Biochemist: The target is a bacterial nucleotidyltransferase domain-containing protein: MKRIEDIDTGLKPQVIAAIRGVLLEYPEIESAILYGSRATGQWRRASDIDLTLTGKSLTYARLCEIDYELDELLLPWKIDLSILHQIKNPELVRRIEIDGVLLYEAHTKDETVTPSVSGNTS

The starting binder is a nanobody, numbered sequentially along its chain: QVQLQESGGGLVQPGGSLRLSCAASGSTDLILLMGWYRQPPGKQREWVATISFRGRTFYADSVKGRFAISRDNAKNTVYLQMNDLKPEDTAVYYCNALEDPDYSWGQGTQVTVSS

Predicted structure:
Amino acid sequence: MKRIEDIDTGLKPQVIAAIRGVLLEYPEIESAILYGSRATGQWRRASDIDLTLTGKSLTYARLCEIDYELDELLLPWKIDLSILHQIKNPELVRRIEIDGVLLYEAHTKDETVTPSVSGNTS
Amino acid sequence: QVQLQESGGGLVQPGGSLRLSCAASGSTDLILLMGWYRQPPGKQREWVATISFRGRTFYADSVKGRFAISRDNAKNTVYLQMNDLKPEDTAVYYCNALEDPDYSWGQGTQVTVSS
Repeated sequence: MKRIEDIDTGLKPQVIAAIRGVLLEYPEIESAILYGSRATGQWRRASDIDLTLTGKSLTYARLCEIDYELDELLLPWKIDLSILHQIKNPELVRRIEIDGVLLYEAHTKDETVTPSVSGNTS
Repeated sequence: QVQLQESGGGLVQPGGSLRLSCAASGSTDLILLMGWYRQPPGKQREWVATISFRGRTFYADSVKGRFAISRDNAKNTVYLQMNDLKPEDTAVYYCNALEDPDYSWGQGTQVTVSS
């Protein structure tokens, strides 16, 4: 799957970092995949952010919490959030697999990110 | 239009500290994200830190634990406290603001960390 750094999505690094900063608070999330016009390079300035999450433990209730926290960033674009394994349209799932861009991936190795409290809180 | 003015750059020894400020003026009701980028000599501009309107903070891995971003909404000002500075922190630091949906940039302030 293509990486966000390799694609012109029209989203600056600070926007990607803010989205990632919300997602890392939820250990149920294994990855987040950007799809739609921003993933294919056909975006406009006002294009939505189409984002689908992977994780076997993700629930609809948790998705609603994540959606609320992303809305609290007050970004100027709407984030269209879903859980990949709950998408019923097989053509959409196939398009995500082909064109999707990996925005976030949870990692458990002892590298740059820890699950403990960091400077991400006010 | 938002205008951004950085200050607080300078020359400092390794292990030292600096505090950068970025004052926003103009149509400041539209500033949703504020943050800092830096451009090291001969390199591309890179993201450093971001703070949301509600005060949630995000950091690049290279500065996490050493830098702290904060925001004073009453003064429309964002700050970057830089501690334990290293020679690789040498760069021009740019303030950045996201204002629906455009990005605004300051002129930059030079930070030099030299032994």

How does it sit?

Structural biologist: It covers a helical patch and neighbouring loops. Its Tyr37, Trp47, Thr50 and Asn96 surround the target's Gln14. CDR1 and CDR2 cover the target's Glu72 to Pro76, while CDR3 reaches Lys12, Arg45, Pro76 and Trp77. All structures and binding changes here are computed predictions, not measurements.

Biochemist: With that as the baseline, how would affinity compare after the binder substitution Leu98→Tyr?

Structural biologist: Much lower, by prediction. Leu98 in CDR3 rests against the target's Pro76 and Trp77. The mutant has no reliable pose, but tyrosine may be too bulky for this nonpolar spot.

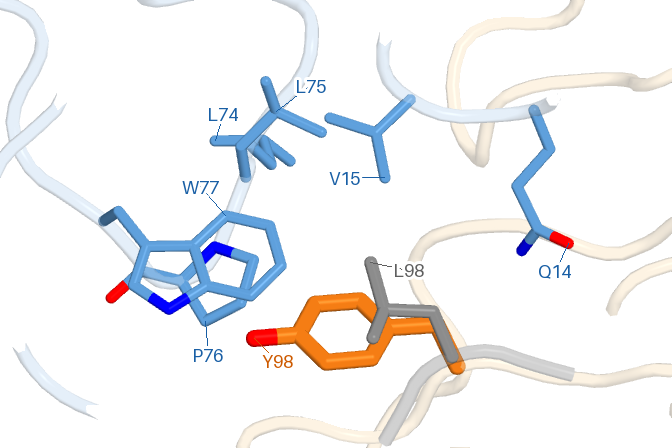
Leu98→Tyr overlaid on the earlier pose near Pro76 and Trp77, with the old side chain gray, the new orange and target residues blue. Only one of the repeated predictions is pictured each time, with dashes for its possible hydrogen bonds; a bond that most other predictions lack is treated as absent in the text.

Biochemist: Does Arg56→Lys loosen the hold?

Structural biologist: Yes, the predicted hold weakens. This CDR2 arginine bridges to the target's Glu25 and Glu69, touches Val22 and hydrogen-bonds to Gly21's backbone. The mutant's placement is uncertain; lysine keeps the charge but probably cannot serve so many partners.

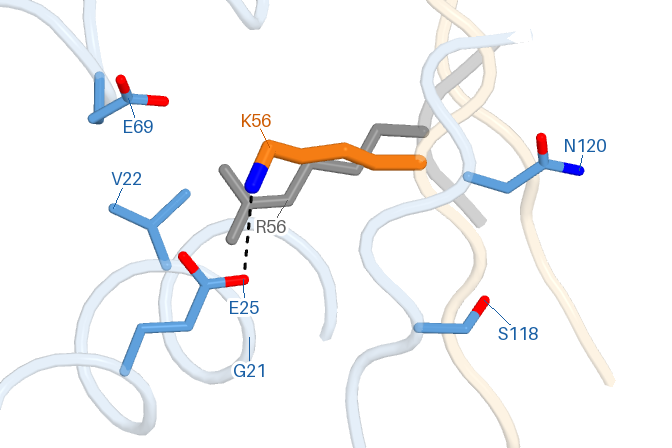
Arg56→Lys with the target's Gly21, Val22, Glu25 and Glu69.

Biochemist: Thr50→His with Pro101→Val: gain, loss or neutral?

Structural biologist: A large predicted loss. Thr50 in CDR2 touches the target's Gln14, and Pro101 in CDR3 touches Trp77. Without a dependable pose, neither substitution can be singled out.

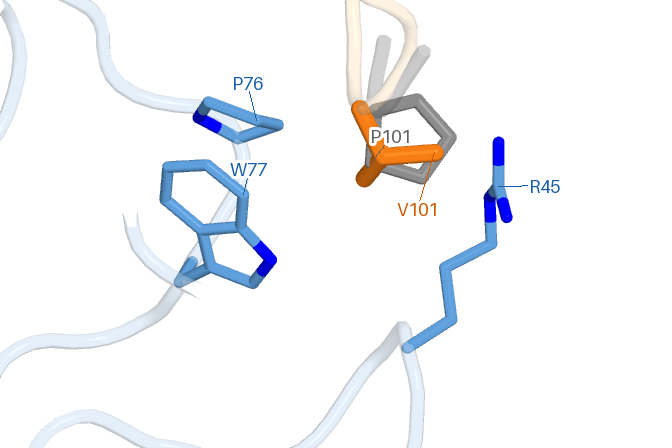
Pro101→Val with the target's Arg45, Pro76 and Trp77.

Biochemist: Imagine Leu32→Ala with Arg54→Lys. How does affinity compare?

Structural biologist: It is predicted to be much higher, making this the baseline. In CDR1, Leu32 leaned on the target's Pro76, whereas alanine just grazes Leu73 to Leu75. In CDR2, Lys54 keeps arginine's salt bridge to the target's Glu72 and adds contact with Leu74. A smaller residue 32 may let the loops settle closer, though either substitution could be responsible.

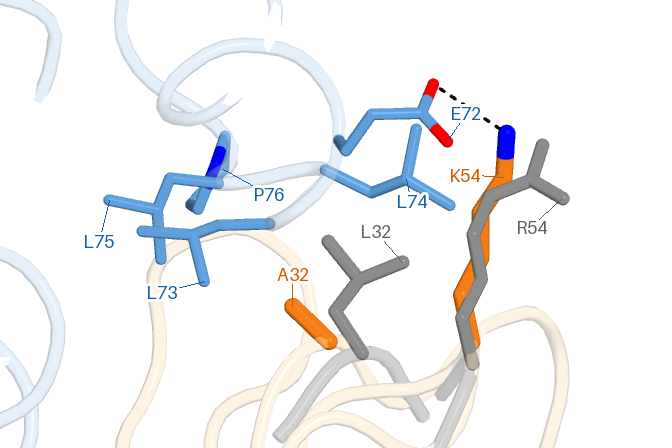
Leu32→Ala and Arg54→Lys with the target's Glu72 to Pro76.

Biochemist: Does Tyr103→Glu reduce binding?

Structural biologist: Yes, sharply in the prediction. This CDR3 tyrosine lies against the target's Lys12, Gln14 and Val15 and hydrogen-bonds to Lys12's backbone. Glutamate forms a salt bridge with Lys12 and a hydrogen bond with Gln14, but loses Val15, and the pose shifts. Polar partners apparently cannot replace the ring's broad surface.

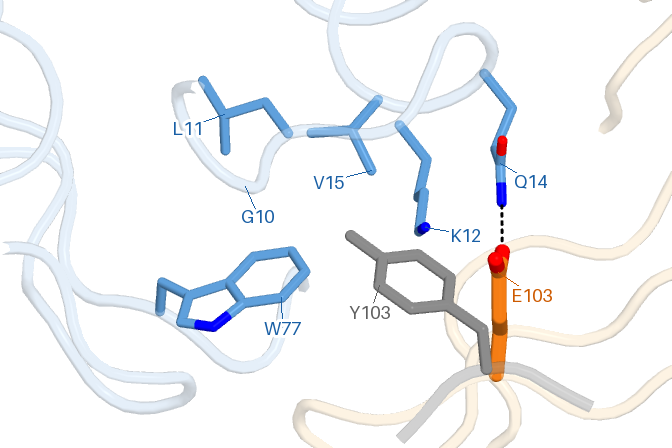
Tyr103→Glu with the target's Lys12, Gln14 and Val15.

Biochemist: How would you label Ala32→Ser with Thr57→Pro?

Structural biologist: A predicted gain, and the new baseline. Where alanine merely brushed the target, Ser32 hydrogen-bonds to the backbone of its Leu73 and Leu74. That plausibly helps, although CDR2's position 57, without lasting contact either way, might contribute through loop shape.

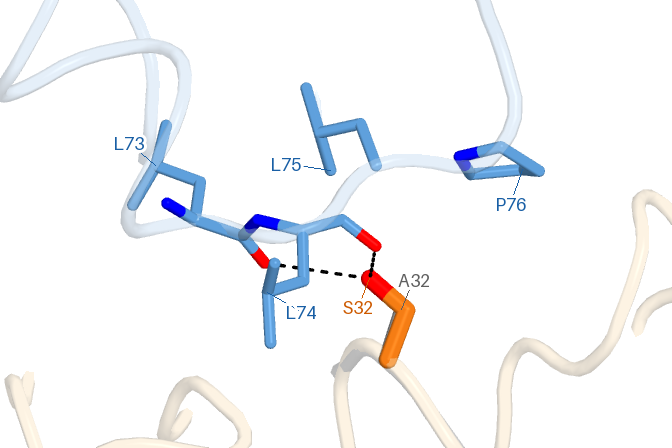
Ala32→Ser with the target's Leu73 to Pro76.

Biochemist: What happens to affinity with Ser52→Arg and Asp100→Gln?

Structural biologist: Predicted affinity falls steeply. Ser52 in CDR2 sits against the target's Leu73, while Asp100 in CDR3 only skims Pro76. Arginine might crowd the interface, but the pose is unresolved and the cause uncertain.

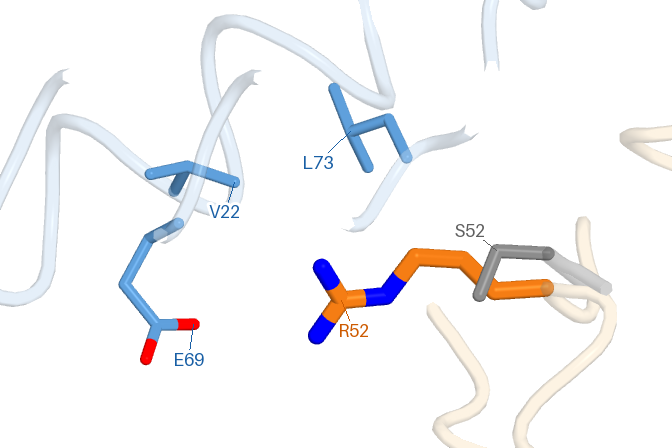
Ser52→Arg with the target's Val22, Glu69 and Leu73.

Biochemist: Does Lys54→Leu weaken the grip?

Structural biologist: No, the predicted grip is about the same, and Lys54 stays. Leucine gives up the salt bridge but still touches the target's Glu72 and Leu74, suggesting that nonpolar contact can suffice here.

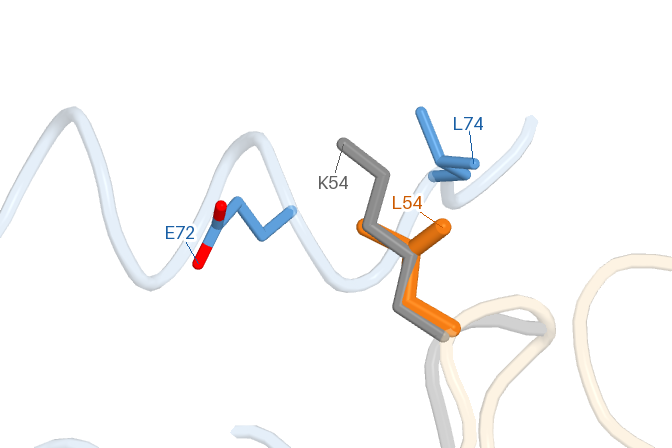
Lys54→Leu with the target's Glu72 and Leu74.

Biochemist: Gain, loss or neutral for Asp102→Pro with Tyr103→Glu?

Structural biologist: A heavy predicted loss. Proline removes CDR3's salt bridge to the target's Arg45. Glu103 reaches Lys12 and Gln14 but again abandons Val15. The binder's Leu30 also leaves Leu74, and its Leu98 leaves Pro76. Glu103 already fared badly alone, so proline's share is unclear.

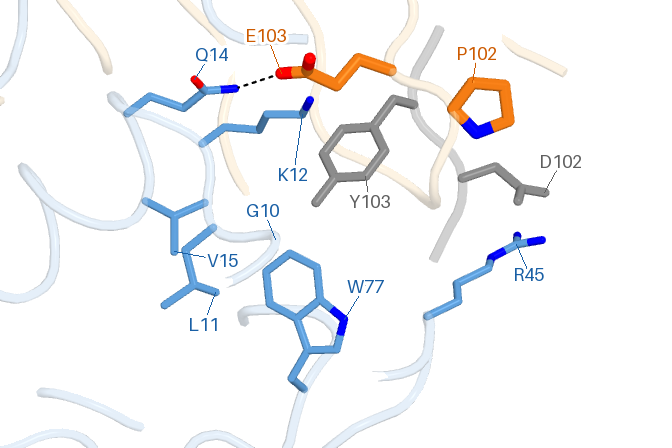
Asp102→Pro and Tyr103→Glu with the target's Lys12, Gln14, Val15 and Arg45.

Biochemist: Suppose the only difference is Pro101→Tyr. How does affinity compare?

Structural biologist: Predicted affinity is higher, and this becomes the baseline. Tyrosine keeps proline's contacts with the target's Arg45, Pro76 and Trp77 and extends to Ala46. Its larger ring probably covers more of these loops.

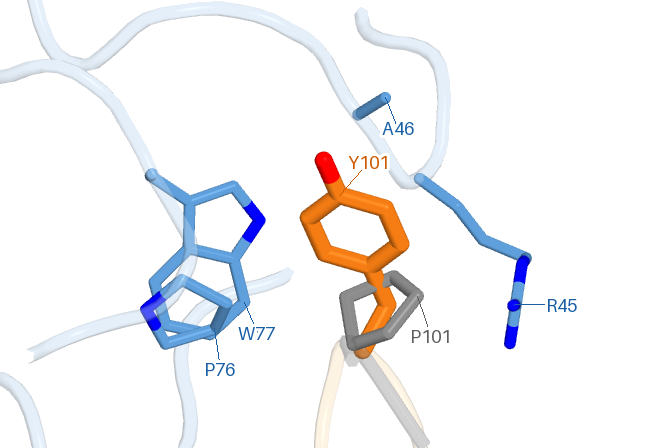
Pro101→Tyr with the target's Arg45, Ala46, Pro76 and Trp77.

Biochemist: Is the hold reduced by Ser52→Ile with Pro57→Asn?

Structural biologist: Yes, it is expected to weaken. Isoleucine touches the target's Leu73 just as serine does, and position 57 still has no stable partner. The binder's Ser32 loses its hydrogen bond to Leu74, perhaps through a small rearrangement that either substitution could cause.

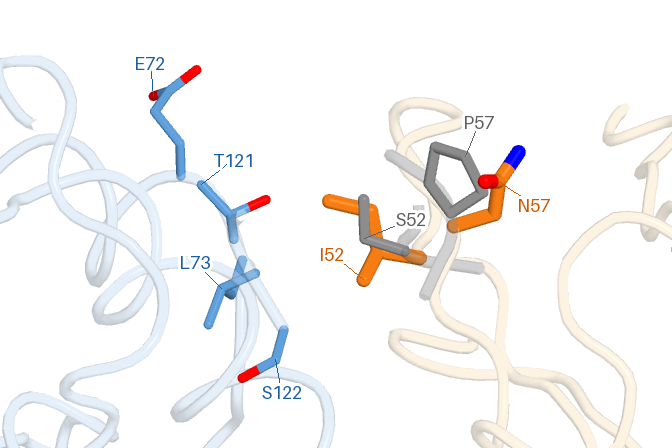
Ser52→Ile and Pro57→Asn with the target's Glu72 and Leu73.

Biochemist: Which label fits Ser32→Thr with Arg56→Ile?

Structural biologist: A predicted loss. Threonine touches the target's Leu74 without serine's backbone hydrogen bond. Isoleucine loses arginine's contact with Val22 and salt bridge to Glu69. Both could matter.

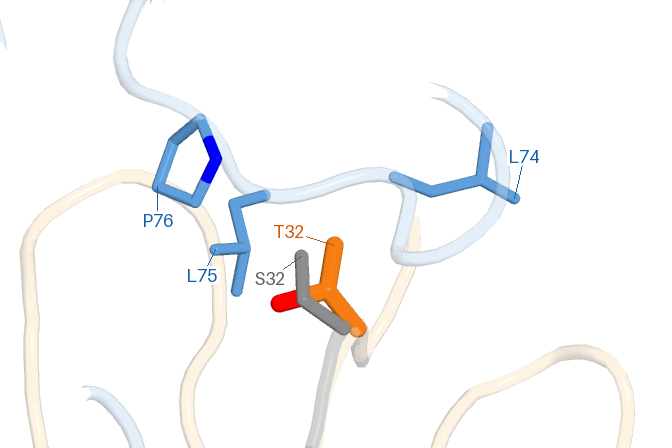
Ser32→Thr with the target's Leu74, Leu75 and Pro76.

Biochemist: Where would Pro57→Ala with Tyr103→Ser leave affinity?

Structural biologist: Lower, as modelled. Position 57 remains unengaged. Ser103 touches the target's Lys12 and hydrogen-bonds to Gln14, but misses Val15 and Lys12's backbone. The binder's Ser32, Trp47 and Leu98 also lose interactions. The missing ring is a likely contributor.

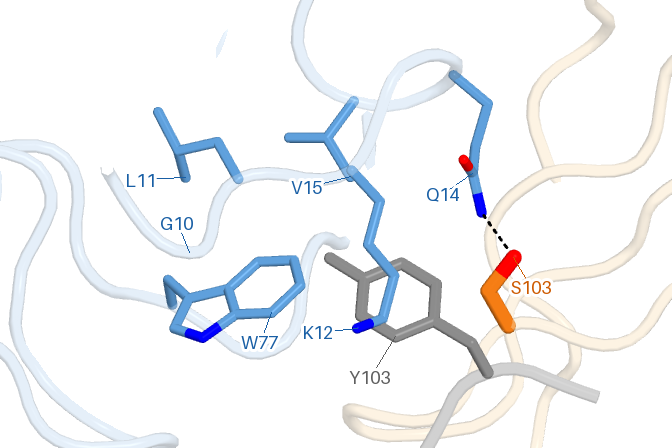
Tyr103→Ser with the target's Lys12, Gln14 and Val15.

Biochemist: Do Pro57→Phe and Tyr103→Arg loosen binding?

Structural biologist: Yes, greatly in the prediction. Phe57 finds no lasting partner. Arg103 loses the target's Val15 and puts positive charge beside Lys12, which probably repels it. Hydrogen bonds from the binder's Ser32 to Leu74 and Tyr37 to Gln14 also disappear.

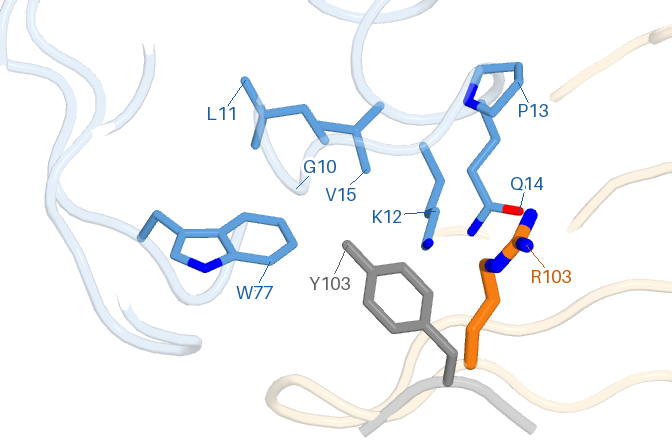
Tyr103→Arg with the target's Lys12, Gln14 and Val15.

Biochemist: Is Leu30→Phe with Phe58→Leu a gain, a loss or neutral?

Structural biologist: A large predicted loss. Position 30 in CDR1 touches the target's Leu74 either way. In CDR2, Phe58 spans the target's Ala18, Gly21 and Leu73, whereas leucine falls short of Leu73. That ring may tie the two helices together, though Phe30 could also be costly.

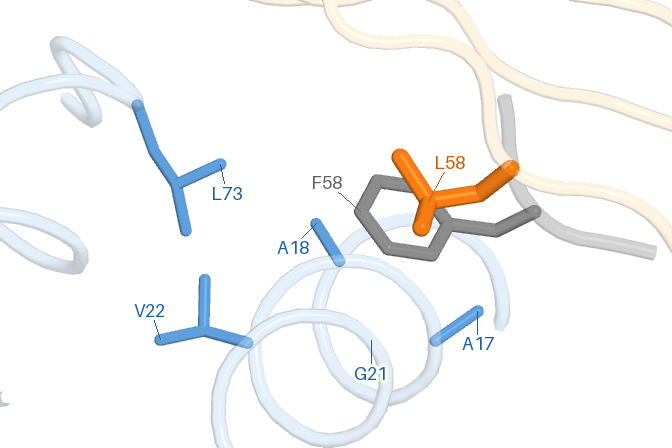
Phe58→Leu with the target's Ala18, Gly21 and Leu73.

Biochemist: Picture Tyr59→His with Tyr103→Trp. How does affinity compare?

Structural biologist: Predicted affinity is comparable, so the baseline stands. Position 59 in CDR2 has no steady contact before or after. Tryptophan loses the hydrogen bond to the target's Lys12 backbone but still covers Lys12, Gln14 and Val15, suggesting aromatic coverage matters more. Elsewhere, the binder's Thr50 and Tyr101 gain hydrogen bonds while Ser32 loses one.

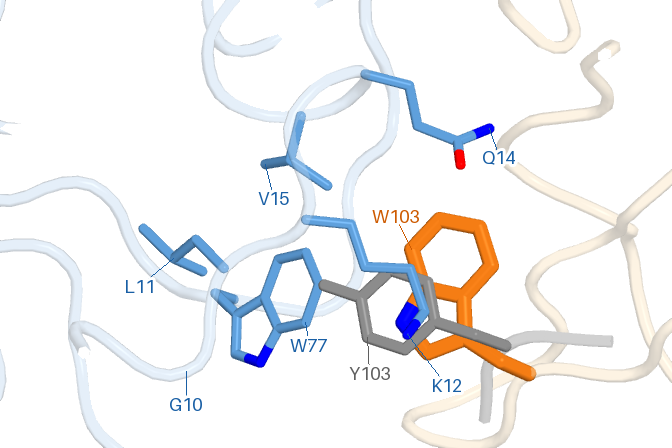
Tyr103→Trp with the target's Lys12, Gln14 and Val15.

Biochemist: Does Leu98→Ser with Tyr103→Gly weaken the hold?

Structural biologist: Yes, the predicted hold is far weaker. Ser98 trades the target's Pro76 and Trp77 for a hydrogen bond to Gln14, and Gly103 scarcely reaches Lys12. New hydrogen bonds from the binder's Ser32 and Thr50 apparently cannot offset removing two large side chains.

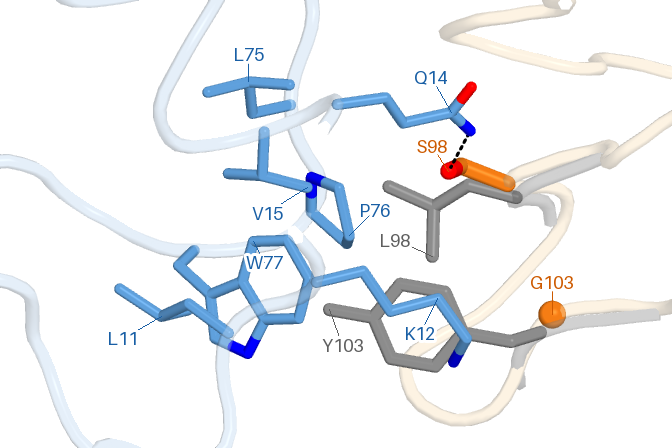
Leu98→Ser and Tyr103→Gly with the target's Lys12, Gln14, Val15, Pro76 and Trp77.

Biochemist: Which design is best overall?

Structural biologist: The one carrying Leu32→Ser, Arg54→Lys, Thr57→Pro and Pro101→Tyr, confidently posed and predicted to bind far better than the start: QVQLQESGGGLVQPGGSLRLSCAASGSTDLISLMGWYRQPPGKQREWVATISFKGRPFYADSVKGRFAISRDNAKNTVYLQMNDLKPEDTAVYYCNALEDYDYSWGQGTQVTVSS

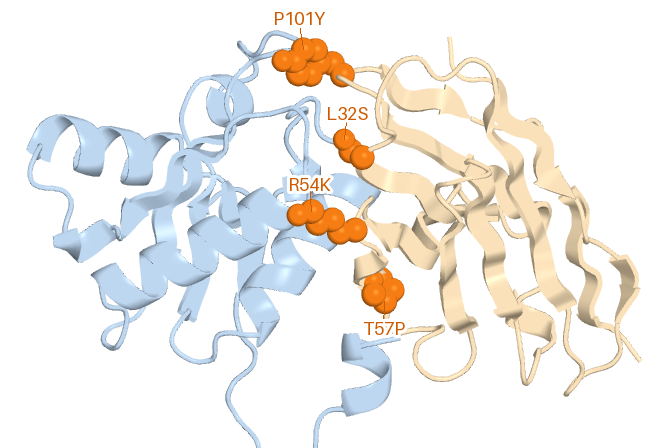
The final complex, with the target pale blue, the binder pale orange and substituted side chains as orange spheres.

Biochemist: What does this target want from a binder?

Structural biologist: The predictions favor broad side-chain coverage: tyrosine or tryptophan at binder position 103 over the target's Lys12, Gln14 and Val15, and Leu98 and Tyr101 against Pro76 and Trp77. Phe58 seems to suit the surface from Ala18 to Leu73. The best design also keeps Tyr37, Trp47, Thr50 and Asn96 around the target's Gln14, and Asp102 paired with Arg45.

They favor a small hydrogen-bonding serine at binder position 32, beside the target's Leu74 backbone, and arginine at 56, facing Glu69, while 54 accepts lysine or leucine. They argue against charged or small residues at 103, tyrosine at 98 and lysine at 56, and, on paired substitutions only, against enlarging Ser52 or shrinking Phe58.